# What Makes a Nanobody Fit This Helical Face?

Target, a putative Se/S carrier protein-like domain-containing protein from *Treponema* (possibly one domain of it): MKEYLITFHTHYDSLVCMRAVNKTDNAKTGELTAKLVPVPRSVSSSCGTALKLIFKEGLAFDKDYFSQFDYDAFYYLSEDGKYVEV

Starting binder, a nanobody of 120 residues: EVQLVESGGGLVQAGGSLRLSCAASGFSVSTNSLYWYRQAPGKEREWVAAIKKDGATAYADSVKGRFTISRDNSKNTVYLQMNSLKPEDTAVYYCNVYLRNEDGDVDEYWGQGTQVTVSS

The two are predicted to dock like this:
Amino acid sequence: MKEYLITFHTHYDSLVCMRAVNKTDNAKTGELTAKLVPVPRSVSSSCGTALKLIFKEGLAFDKDYFSQFDYDAFYYLSEDGKYVEV
Amino acid sequence: EVQLVESGGGLVQAGGSLRLSCAASGFSVSTNSLYWYRQAPGKEREWVAAIKKDGATAYADSVKGRFTISRDNSKNTVYLQMNSLKPEDTAVYYCNVYLRNEDGDVDEYWGQGTQVTVSS
Repeated sequence: MKEYLITFHTHYDSLVCMRAVNKTDNAKTGELTAKLVPVPRSVSSSCGTALKLIFKEGLAFDKDYFSQFDYDAFYYLSEDGKYVEV
Repeated sequence: EVQLVESGGGLVQAGGSLRLSCAASGFSVSTNSLYWYRQAPGKEREWVAAIKKDGATAYADSVKGRFTISRDNSKNTVYLQMNSLKPEDTAVYYCNVYLRNEDGDVDEYWGQGTQVTVSS
């Protein structure tokens, strides 16, 4: 599985992104999971809400789909457990 | 009350152009992101374009360079200019907004849609 994390400027923006993603066919079939999580400390020292995305292997990741949302930053979770901005 | 009303759809030959309008009421287009989606028969509703609160725009790959989203704050209206239309652009086009509710969540709003048909 591949894991990504999206940070946002406001909680509203995180909700909009989560609602839109969860309406996709991939989310309805469970091939993509999107849920709100606390922002990890390694990503930011401030409290906040992020969107965690988990993709099943073989599902294509399309970052351009997310350009429609007002997000702050996009991270990939590396195999050694570090978030790398993409 | 919150409403979105799409108009401007129709029948057009391939290579032609149309401009869609989304008239909004009950909220301001100047302070909210708005979205165009489309749905072809038998397919899922897919994102087409967005205009963000700060005026920045984003487009799906299938329409980049051909479609332009814009807004007129004085008319509280969002537009989708569609150029170089192809038969695969045939769909019902919807405008969409998310607004904060009292529970700390968002409510989503959709217009009725406007049909665009592109003949070869």

Residues are numbered sequentially along each chain, not by an antibody scheme. No experiment stands behind what follows: the structures and the binding effects are all computational predictions.

The target's site is mostly helical. One stretch runs from His11 to Lys23, with Tyr12, Leu15, Val16 and Ala20 among charged Asp13, Arg19 and Lys23. A second includes Asp64, Tyr65, Ser67 and Gln68, followed by Phe69 and Asp70 in a loop.

In the starting model, the binder's CDR3 covers the first stretch: Val106 lies against Tyr12 and Leu15, Asp105 pairs with Arg19, and Glu108 pairs with Lys23. CDR2 and framework Trp47 cover the second, while CDR2's Lys53 forms a salt bridge with Asp13. In each round, mutations are made to the best design so far, the parent.

## Round 1

Lys52, in CDR2, hydrogen-bonds through its side chain to the backbone of target Ser67 and rests against Gln68. What happens with the mutation lysine 52 to tyrosine?

The variant is much less likely to bind, by the model, so the parent stays. No reliable placement emerges for Tyr52, and its contacts cannot be read. Tyrosine swaps a flexible, positively charged chain for a bulky ring, which may suit this spot poorly.

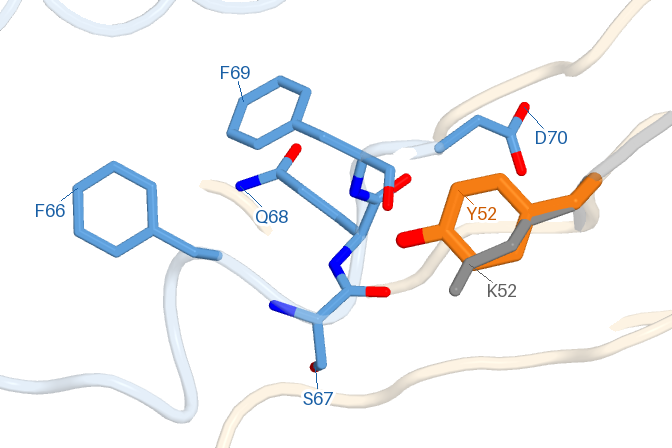
Lysine 52 to tyrosine, laid onto the earlier design's pose, with the old side chain gray, the new one orange and target residues Phe66, Ser67, Gln68, Phe69 and Asp70 blue. In every panel, a dashed line is a polar contact in that particular model; the text follows the consensus of the predictions, so the two can differ.

## Round 2

Two mutations come together: serine 33 to threonine in CDR1, and tyrosine 98 to tryptophan in CDR3. Ser33 hydrogen-bonds to target Asp70. Tyr98 lies against Val16, hydrogen-bonds to Lys23, and bonds to Tyr12 through its own backbone. Does the pair help?

By the score, the double mutant is superior, and it becomes the parent. Trp98 keeps the backbone bond to Tyr12 and lies against Val16, Arg19 and Ala20, though the bond to Lys23 goes. Thr33 has only marginal contact with Gln68 and Asp70. Tryptophan's larger aromatic surface may account for the gain, but the two mutations are not separated.

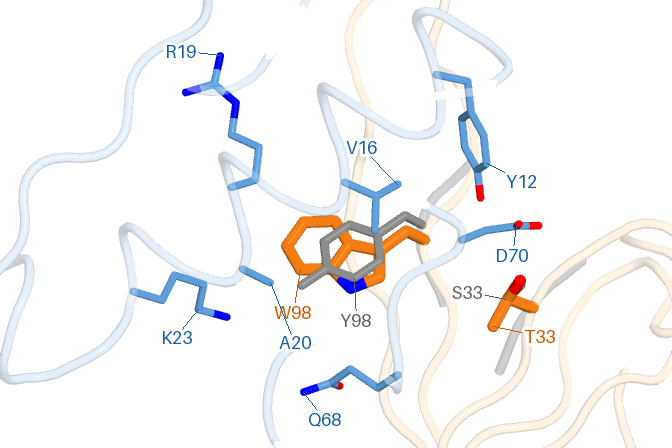
Tyrosine 98 to tryptophan and serine 33 to threonine, with target residues Tyr12, Val16, Arg19, Ala20, Lys23, Gln68 and Asp70.

## Round 3

Next, tyrosine 59 to threonine in CDR2 joins glutamate 108 to aspartate in CDR3. Tyr59 grazes target Asp64; Glu108 lies against Lys23 and forms a salt bridge with it. Can both side chains shrink without cost?

Predicted affinity increases, and both mutations are carried forward. Asp108 keeps the salt bridge to Lys23, and Thr59 still only grazes Asp64. Elsewhere, the Glu44 side chain gains a hydrogen bond to the backbone of Asp25 and Trp47 reaches Ser67, while Lys64 loses its salt bridge with Asp64. Aspartate keeps the negative charge that Lys23 should favor, but the contacts do not show which mutation brings the gain.

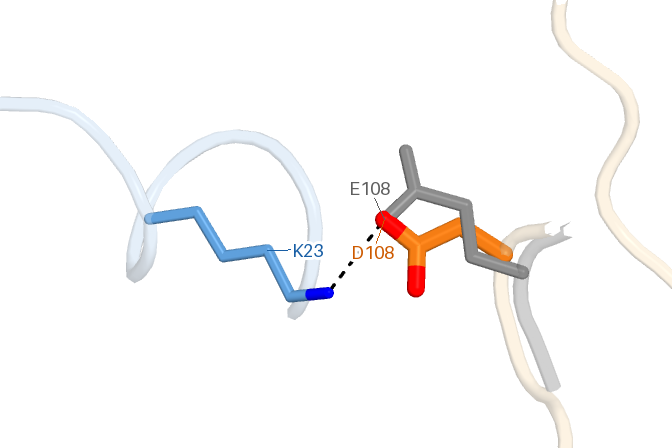
Glutamate 108 to aspartate, with target residue Lys23.

## Round 4

Val106, in CDR3, lies against target Tyr12 and Leu15, and its backbone hydrogen-bonds to Arg19. Would a large aromatic side chain do more here? The mutation is valine 106 to tyrosine.

The predicted effect is strongly negative, and the parent is kept. The model finds no dependable pose for Tyr106. Perhaps the space beside Tyr12 and Leu15 is too small for the added bulk.

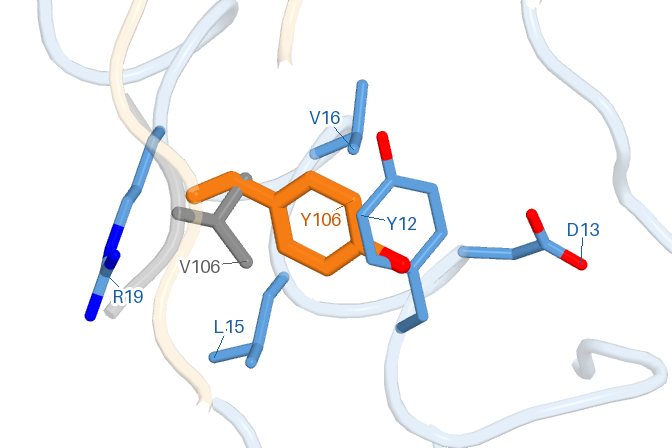
Valine 106 to tyrosine, laid onto the earlier design's pose, with target residues Tyr12, Asp13, Leu15, Val16 and Arg19.

## Round 5

Is Trp98 needed, and does the charge at position 100 matter? Tryptophan 98 goes back to tyrosine, and arginine 100 becomes glutamate, both in CDR3. Trp98 lies against target Val16, Arg19 and Ala20, with a backbone bond to Tyr12; Arg100 lies against Tyr12.

The score hardly moves, and the parent remains. Tyr98 keeps the backbone bond and its contacts with Val16 and Arg19 but loses Ala20, while Glu100 only skims Tyr12. Val106 gains contact with Val16 and Arg19, and Asp108 adds a salt bridge with Arg19. These gains may offset the losses, so neither mutation can be judged alone.

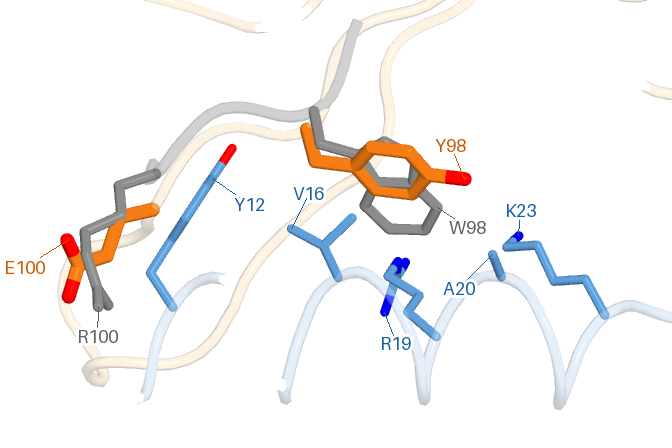
Tryptophan 98 to tyrosine and arginine 100 to glutamate, with target residues Tyr12, Val16, Arg19, Ala20 and Lys23.

## Round 6

In the current parent, CDR2's Lys53 has no steady contact with the target, although acidic Asp13 and Asp70 are nearby. What does lysine 53 to arginine do, with the charge unchanged?

The mutant is predicted to bind more tightly and becomes the new parent. Arg53 forms salt bridges with both Asp13 and Asp70. Arginine's broader charged group probably helps it serve two acids at once. Trp98 also gains contact with Lys23, and Val106 with Val16 and Arg19, though Val106 gives up its backbone bond to Arg19.

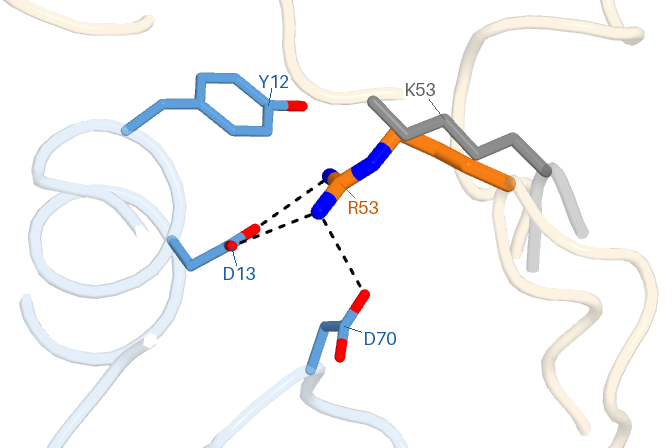
Lysine 53 to arginine, with target residues Tyr12, Asp13 and Asp70.

## Round 7

Can two small-to-large changes add contact? Asparagine 32 becomes tryptophan in CDR1, and alanine 50 becomes phenylalanine in CDR2. Asn32 makes slight contact with target Tyr12; Ala50 sits against Gln68.

This variant is far inferior by the score, so the parent holds. The whole pose shifts, and neither new ring has a steady contact with the target. Tyr35 loses Gln68, and Glu44 loses Asp25. Added bulk may push the binder out of place, but the pair does not reveal which ring is responsible.

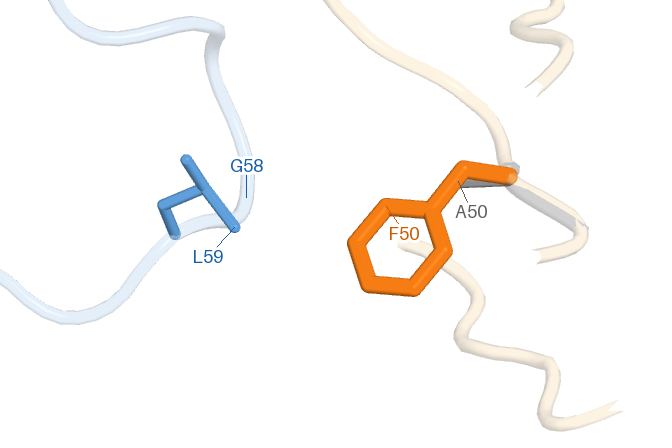
Alanine 50 to phenylalanine, with the old binder laid onto the new pose and target residues Gly58 and Leu59.

## Round 8

CDR1 changes twice: asparagine 32 to valine and tyrosine 35 to leucine. Asn32 touches target Tyr12 lightly, and Tyr35 lies against Gln68. Is a greasier CDR1 an advantage?

Predicted affinity decreases, and the parent is unchanged. Leu35 still lies against Gln68 and Val32 still touches Tyr12 lightly. Trp47 loses Tyr65, while Lys52 gains Asp70. Leucine lacks tyrosine's ring and hydroxyl, which may matter beside polar Gln68, but the change at 32 could contribute too.

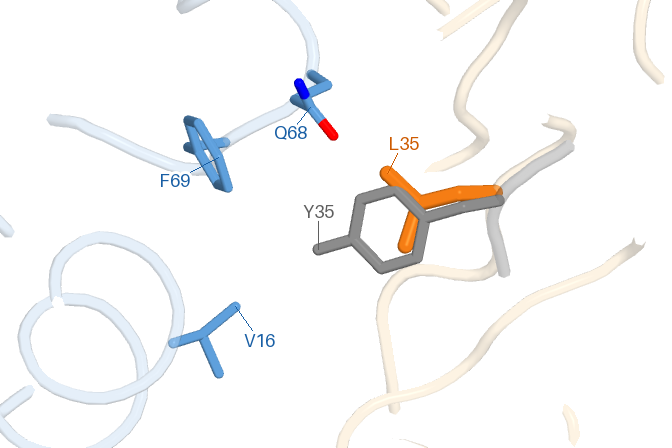
Tyrosine 35 to leucine, with target residues Val16, Gln68 and Phe69.

## Round 9

Val106 now lies against target Tyr12, Leu15, Val16 and Arg19. How does the mutation valine 106 to leucine, a modest increase in size, fare?

The leucine variant is predicted to bind more weakly, and the parent stays. Leu106 keeps Tyr12, Leu15 and Val16, and its backbone bonds to Arg19. Around it, however, Arg100 loses Tyr12 and Asp105 loses its salt bridge with Arg19. The extra size may disturb these neighbors.

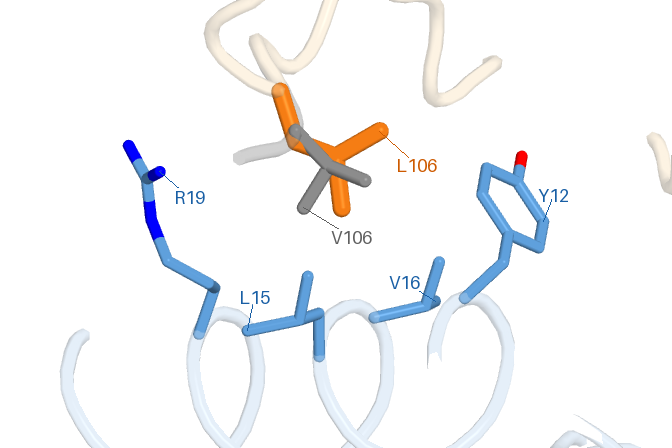
Valine 106 to leucine, with target residues Tyr12, Leu15, Val16 and Arg19.

## Round 10

Alanine 56 to serine, in CDR2, is paired with arginine 100 to proline, in CDR3. Ala56 has no steady contact with the target; Arg100 lies against Tyr12. Does losing the arginine's charge carry a price?

The model sees no clear difference, and the parent is retained. Pro100 still lies against Tyr12, and Ser56 remains without steady contact. Contact with Tyr12 may not depend on a charged side chain.

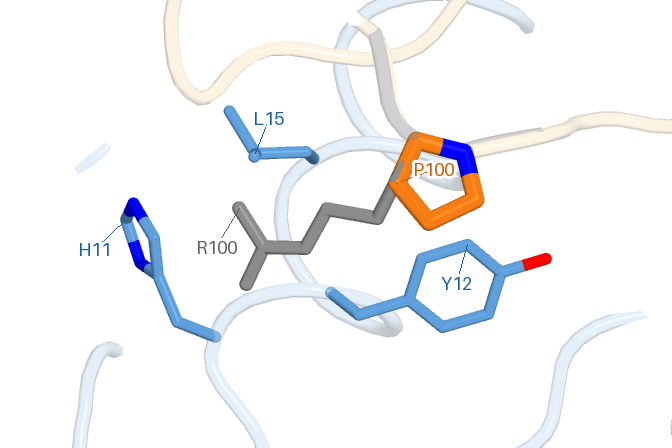
Arginine 100 to proline, with target residues His11, Tyr12 and Leu15.

## Round 11

Two neighbors in CDR2 change: lysine 52 to proline and arginine 53 to tyrosine. The Lys52 side chain hydrogen-bonds to the backbone of target Ser67 and Phe69, and Arg53 pairs with Asp13 and Asp70. Can the loop do without both positive charges?

By the model, the variant is far less likely to bind; the parent survives. Neither new residue receives a trustworthy placement. Both positive charges beside an acidic patch are gone, a plausible cause, though the two changes cannot be told apart.

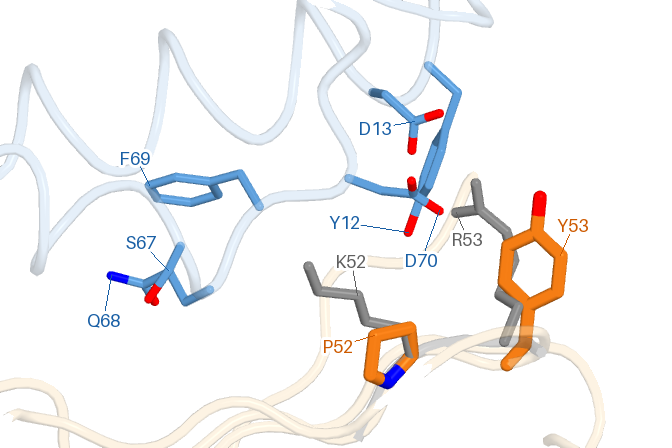
Lysine 52 to proline and arginine 53 to tyrosine, laid onto the earlier design's pose, with target residues Tyr12, Asp13, Ser67, Gln68, Phe69 and Asp70.

## Round 12

Tyrosine 35 to tryptophan in CDR1 meets arginine 53 to serine in CDR2. Tyr35 lies against target Gln68; Arg53 holds Asp13 and Asp70. Which way does the balance tip?

Neither way: predicted affinity is about level, and the parent stays. Trp35 adds contact with Val16 and a hydrogen bond to Gln68, whereas Ser53 has no steady contact. The larger ring at 35 may compensate for the lost salt bridges, but only separate tests could tell.

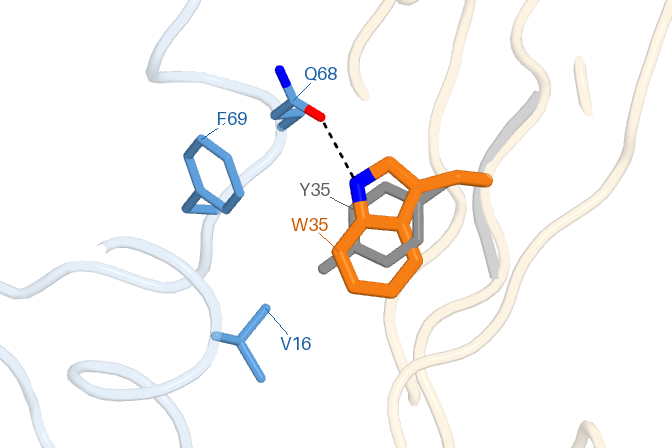
Tyrosine 35 to tryptophan, with target residues Val16, Gln68 and Phe69.

## Round 13

Asp108, in CDR3, lies against target Lys23 and forms a salt bridge with it. What follows from aspartate 108 to arginine?

The predicted effect is negative, and large; the parent is kept. Arg108 has no settled pose in the model. Reversing the charge would set positive against positive at Lys23, the likely reason.

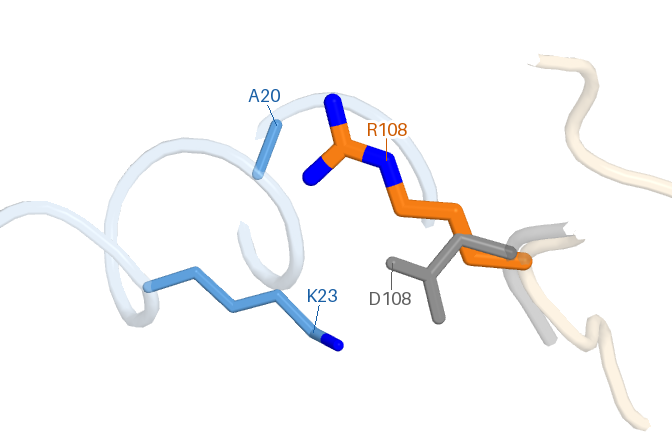
Aspartate 108 to arginine, laid onto the earlier design's pose, with target residues Ala20 and Lys23.

## Round 14

Alanine 58 to serine, in CDR2, comes with aspartate 108 to asparagine. Ala58 lies against target Ser67, and Asp108 pairs with Lys23. Can a new hydroxyl offset a missing charge?

The pair is inferior by the score, and the parent remains. Ser58 does gain a side-chain hydrogen bond to the backbone of Ser67, but Asn108 merely brushes Lys23. Losing the negative charge may outweigh the new bond, though the mutations were not tested apart.

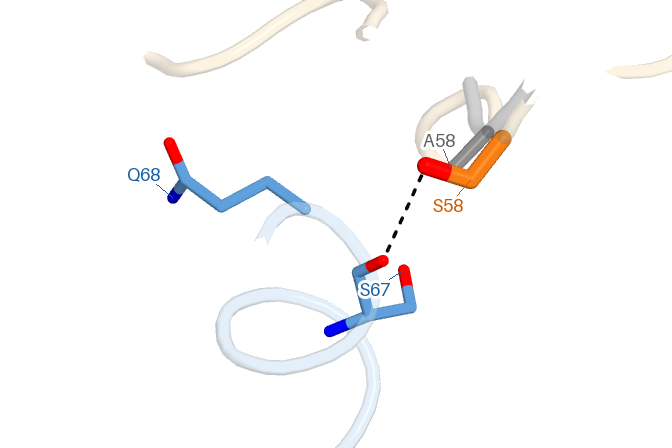
Alanine 58 to serine, with target residues Ser67 and Gln68.

## Round 15

Ala58 still lies against target Ser67. Does a branched, greasy side chain fit, with alanine 58 to valine?

Predicted affinity is essentially unchanged, so the parent stands. Val58 has only slight contact with Ser67 and Gln68, and Trp47 loses Ser67. Why these losses cost nothing visible, the contacts do not explain.

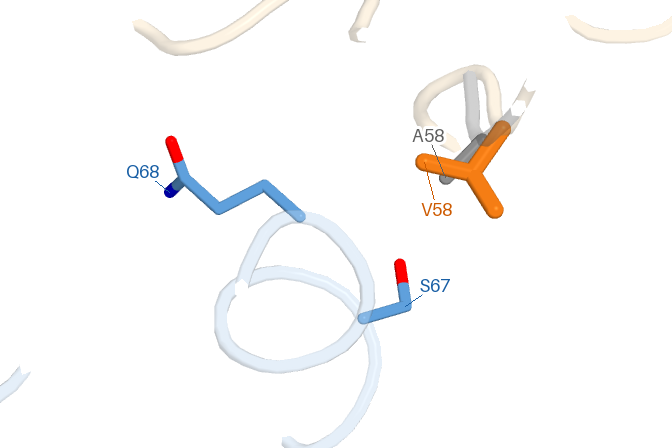
Alanine 58 to valine, with target residues Ser67 and Gln68.

## Round 16

Lysine 52 to phenylalanine is combined with arginine 100 to glutamate. Lys52 bonds to the backbone of target Ser67 and Phe69; Arg100 lies against Tyr12. Can an aromatic ring replace those hydrogen bonds?

The variant is predicted to bind far more weakly, and the parent is unchanged. Phe52 lies against Gln68, Phe69 and Asp70, Glu100 only skims Tyr12, and Glu44 loses Asp25. A phenylalanine side chain cannot make lysine's hydrogen bonds, which may explain much of the drop, though glutamate 100 may add to it.

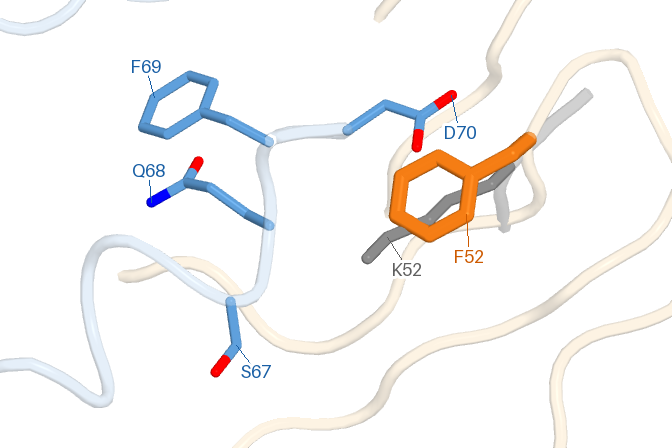
Lysine 52 to phenylalanine, with target residues Ser67, Gln68, Phe69 and Asp70.

## Round 17

Asparagine 32 to aspartate accompanies tyrosine 35 to leucine. As before, Asn32 touches target Tyr12 lightly and Tyr35 lies against Gln68. Does an acidic partner make leucine 35 acceptable?

It is less likely to bind, by the model, and the parent holds. The listed contacts barely change: Asp32 still touches Tyr12 lightly and Leu35 lies against Gln68. Loss of the tyrosine's ring and hydroxyl is again a possible cause, not an isolated one.

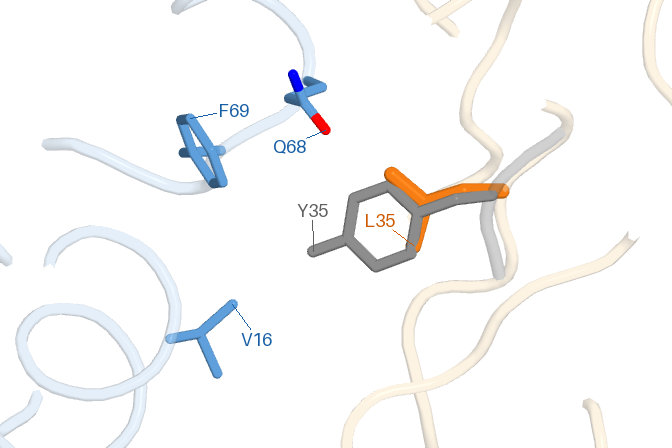
Tyrosine 35 to leucine, with target residues Val16, Gln68 and Phe69.

## Round 18

Gly104, in CDR3, just reaches target Leu15. What does glycine 104 to asparagine change?

Almost nothing: the score is level, and the parent stays. Asn104 has the same slight contact with Leu15, consistent with a side chain that adds little to the interface.

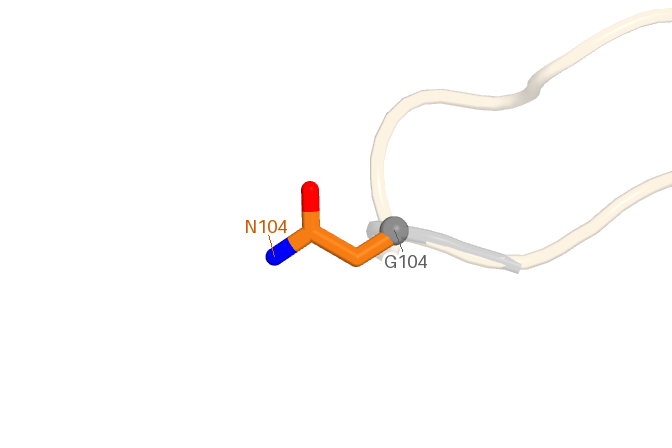
Glycine 104 to asparagine, with no target residue close enough to be drawn.

## The Final Design

The best design is the parent from round 6. It carries threonine 33, arginine 53, threonine 59, tryptophan 98 and aspartate 108, and is far superior to the starting binder by the score.

Final binder: EVQLVESGGGLVQAGGSLRLSCAASGFSVSTNTLYWYRQAPGKEREWVAAIKRDGATATADSVKGRFTISRDNSKNTVYLQMNSLKPEDTAVYYCNVWLRNEDGDVDDYWGQGTQVTVSS

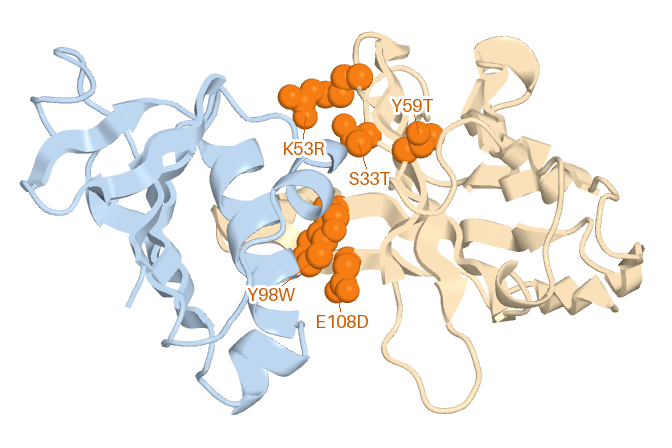
The whole final complex, with the target pale blue, the binder pale orange and the side chains that differ from the start shown as orange spheres.

## What This Target Wants from a Binder

The predictions favor matching charge on both sides of the site. Near target Asp13 and Asp70, arginine at binder position 53 is the clearest gain, since it was tested alone. At 52, lysine's hydrogen bonds to the Ser67 and Phe69 backbone look valuable: tyrosine alone, and proline or phenylalanine in pairs, all fare far worse. Opposite Lys23, position 108 favors a negative charge. Arginine there is strongly disfavored, and asparagine appears in a weaker pair.

Between these charges, position 106 favors a compact, greasy valine beside Tyr12, Leu15 and Val16; leucine is worse and tyrosine far worse. Position 98 suits a large aromatic. Tryptophan arrived in an improved pair, but a return to tyrosine, with another change, made no clear difference. At 35, an aromatic against Gln68 seems preferable to leucine, though position 32 changed each time leucine was tried.

Positions 58, 100 and 104 look more tolerant, so they promise less. What to avoid is extra bulk at 106, perhaps also at 50 or 32, and any change that strips the charges facing Asp13, Asp70 and Lys23.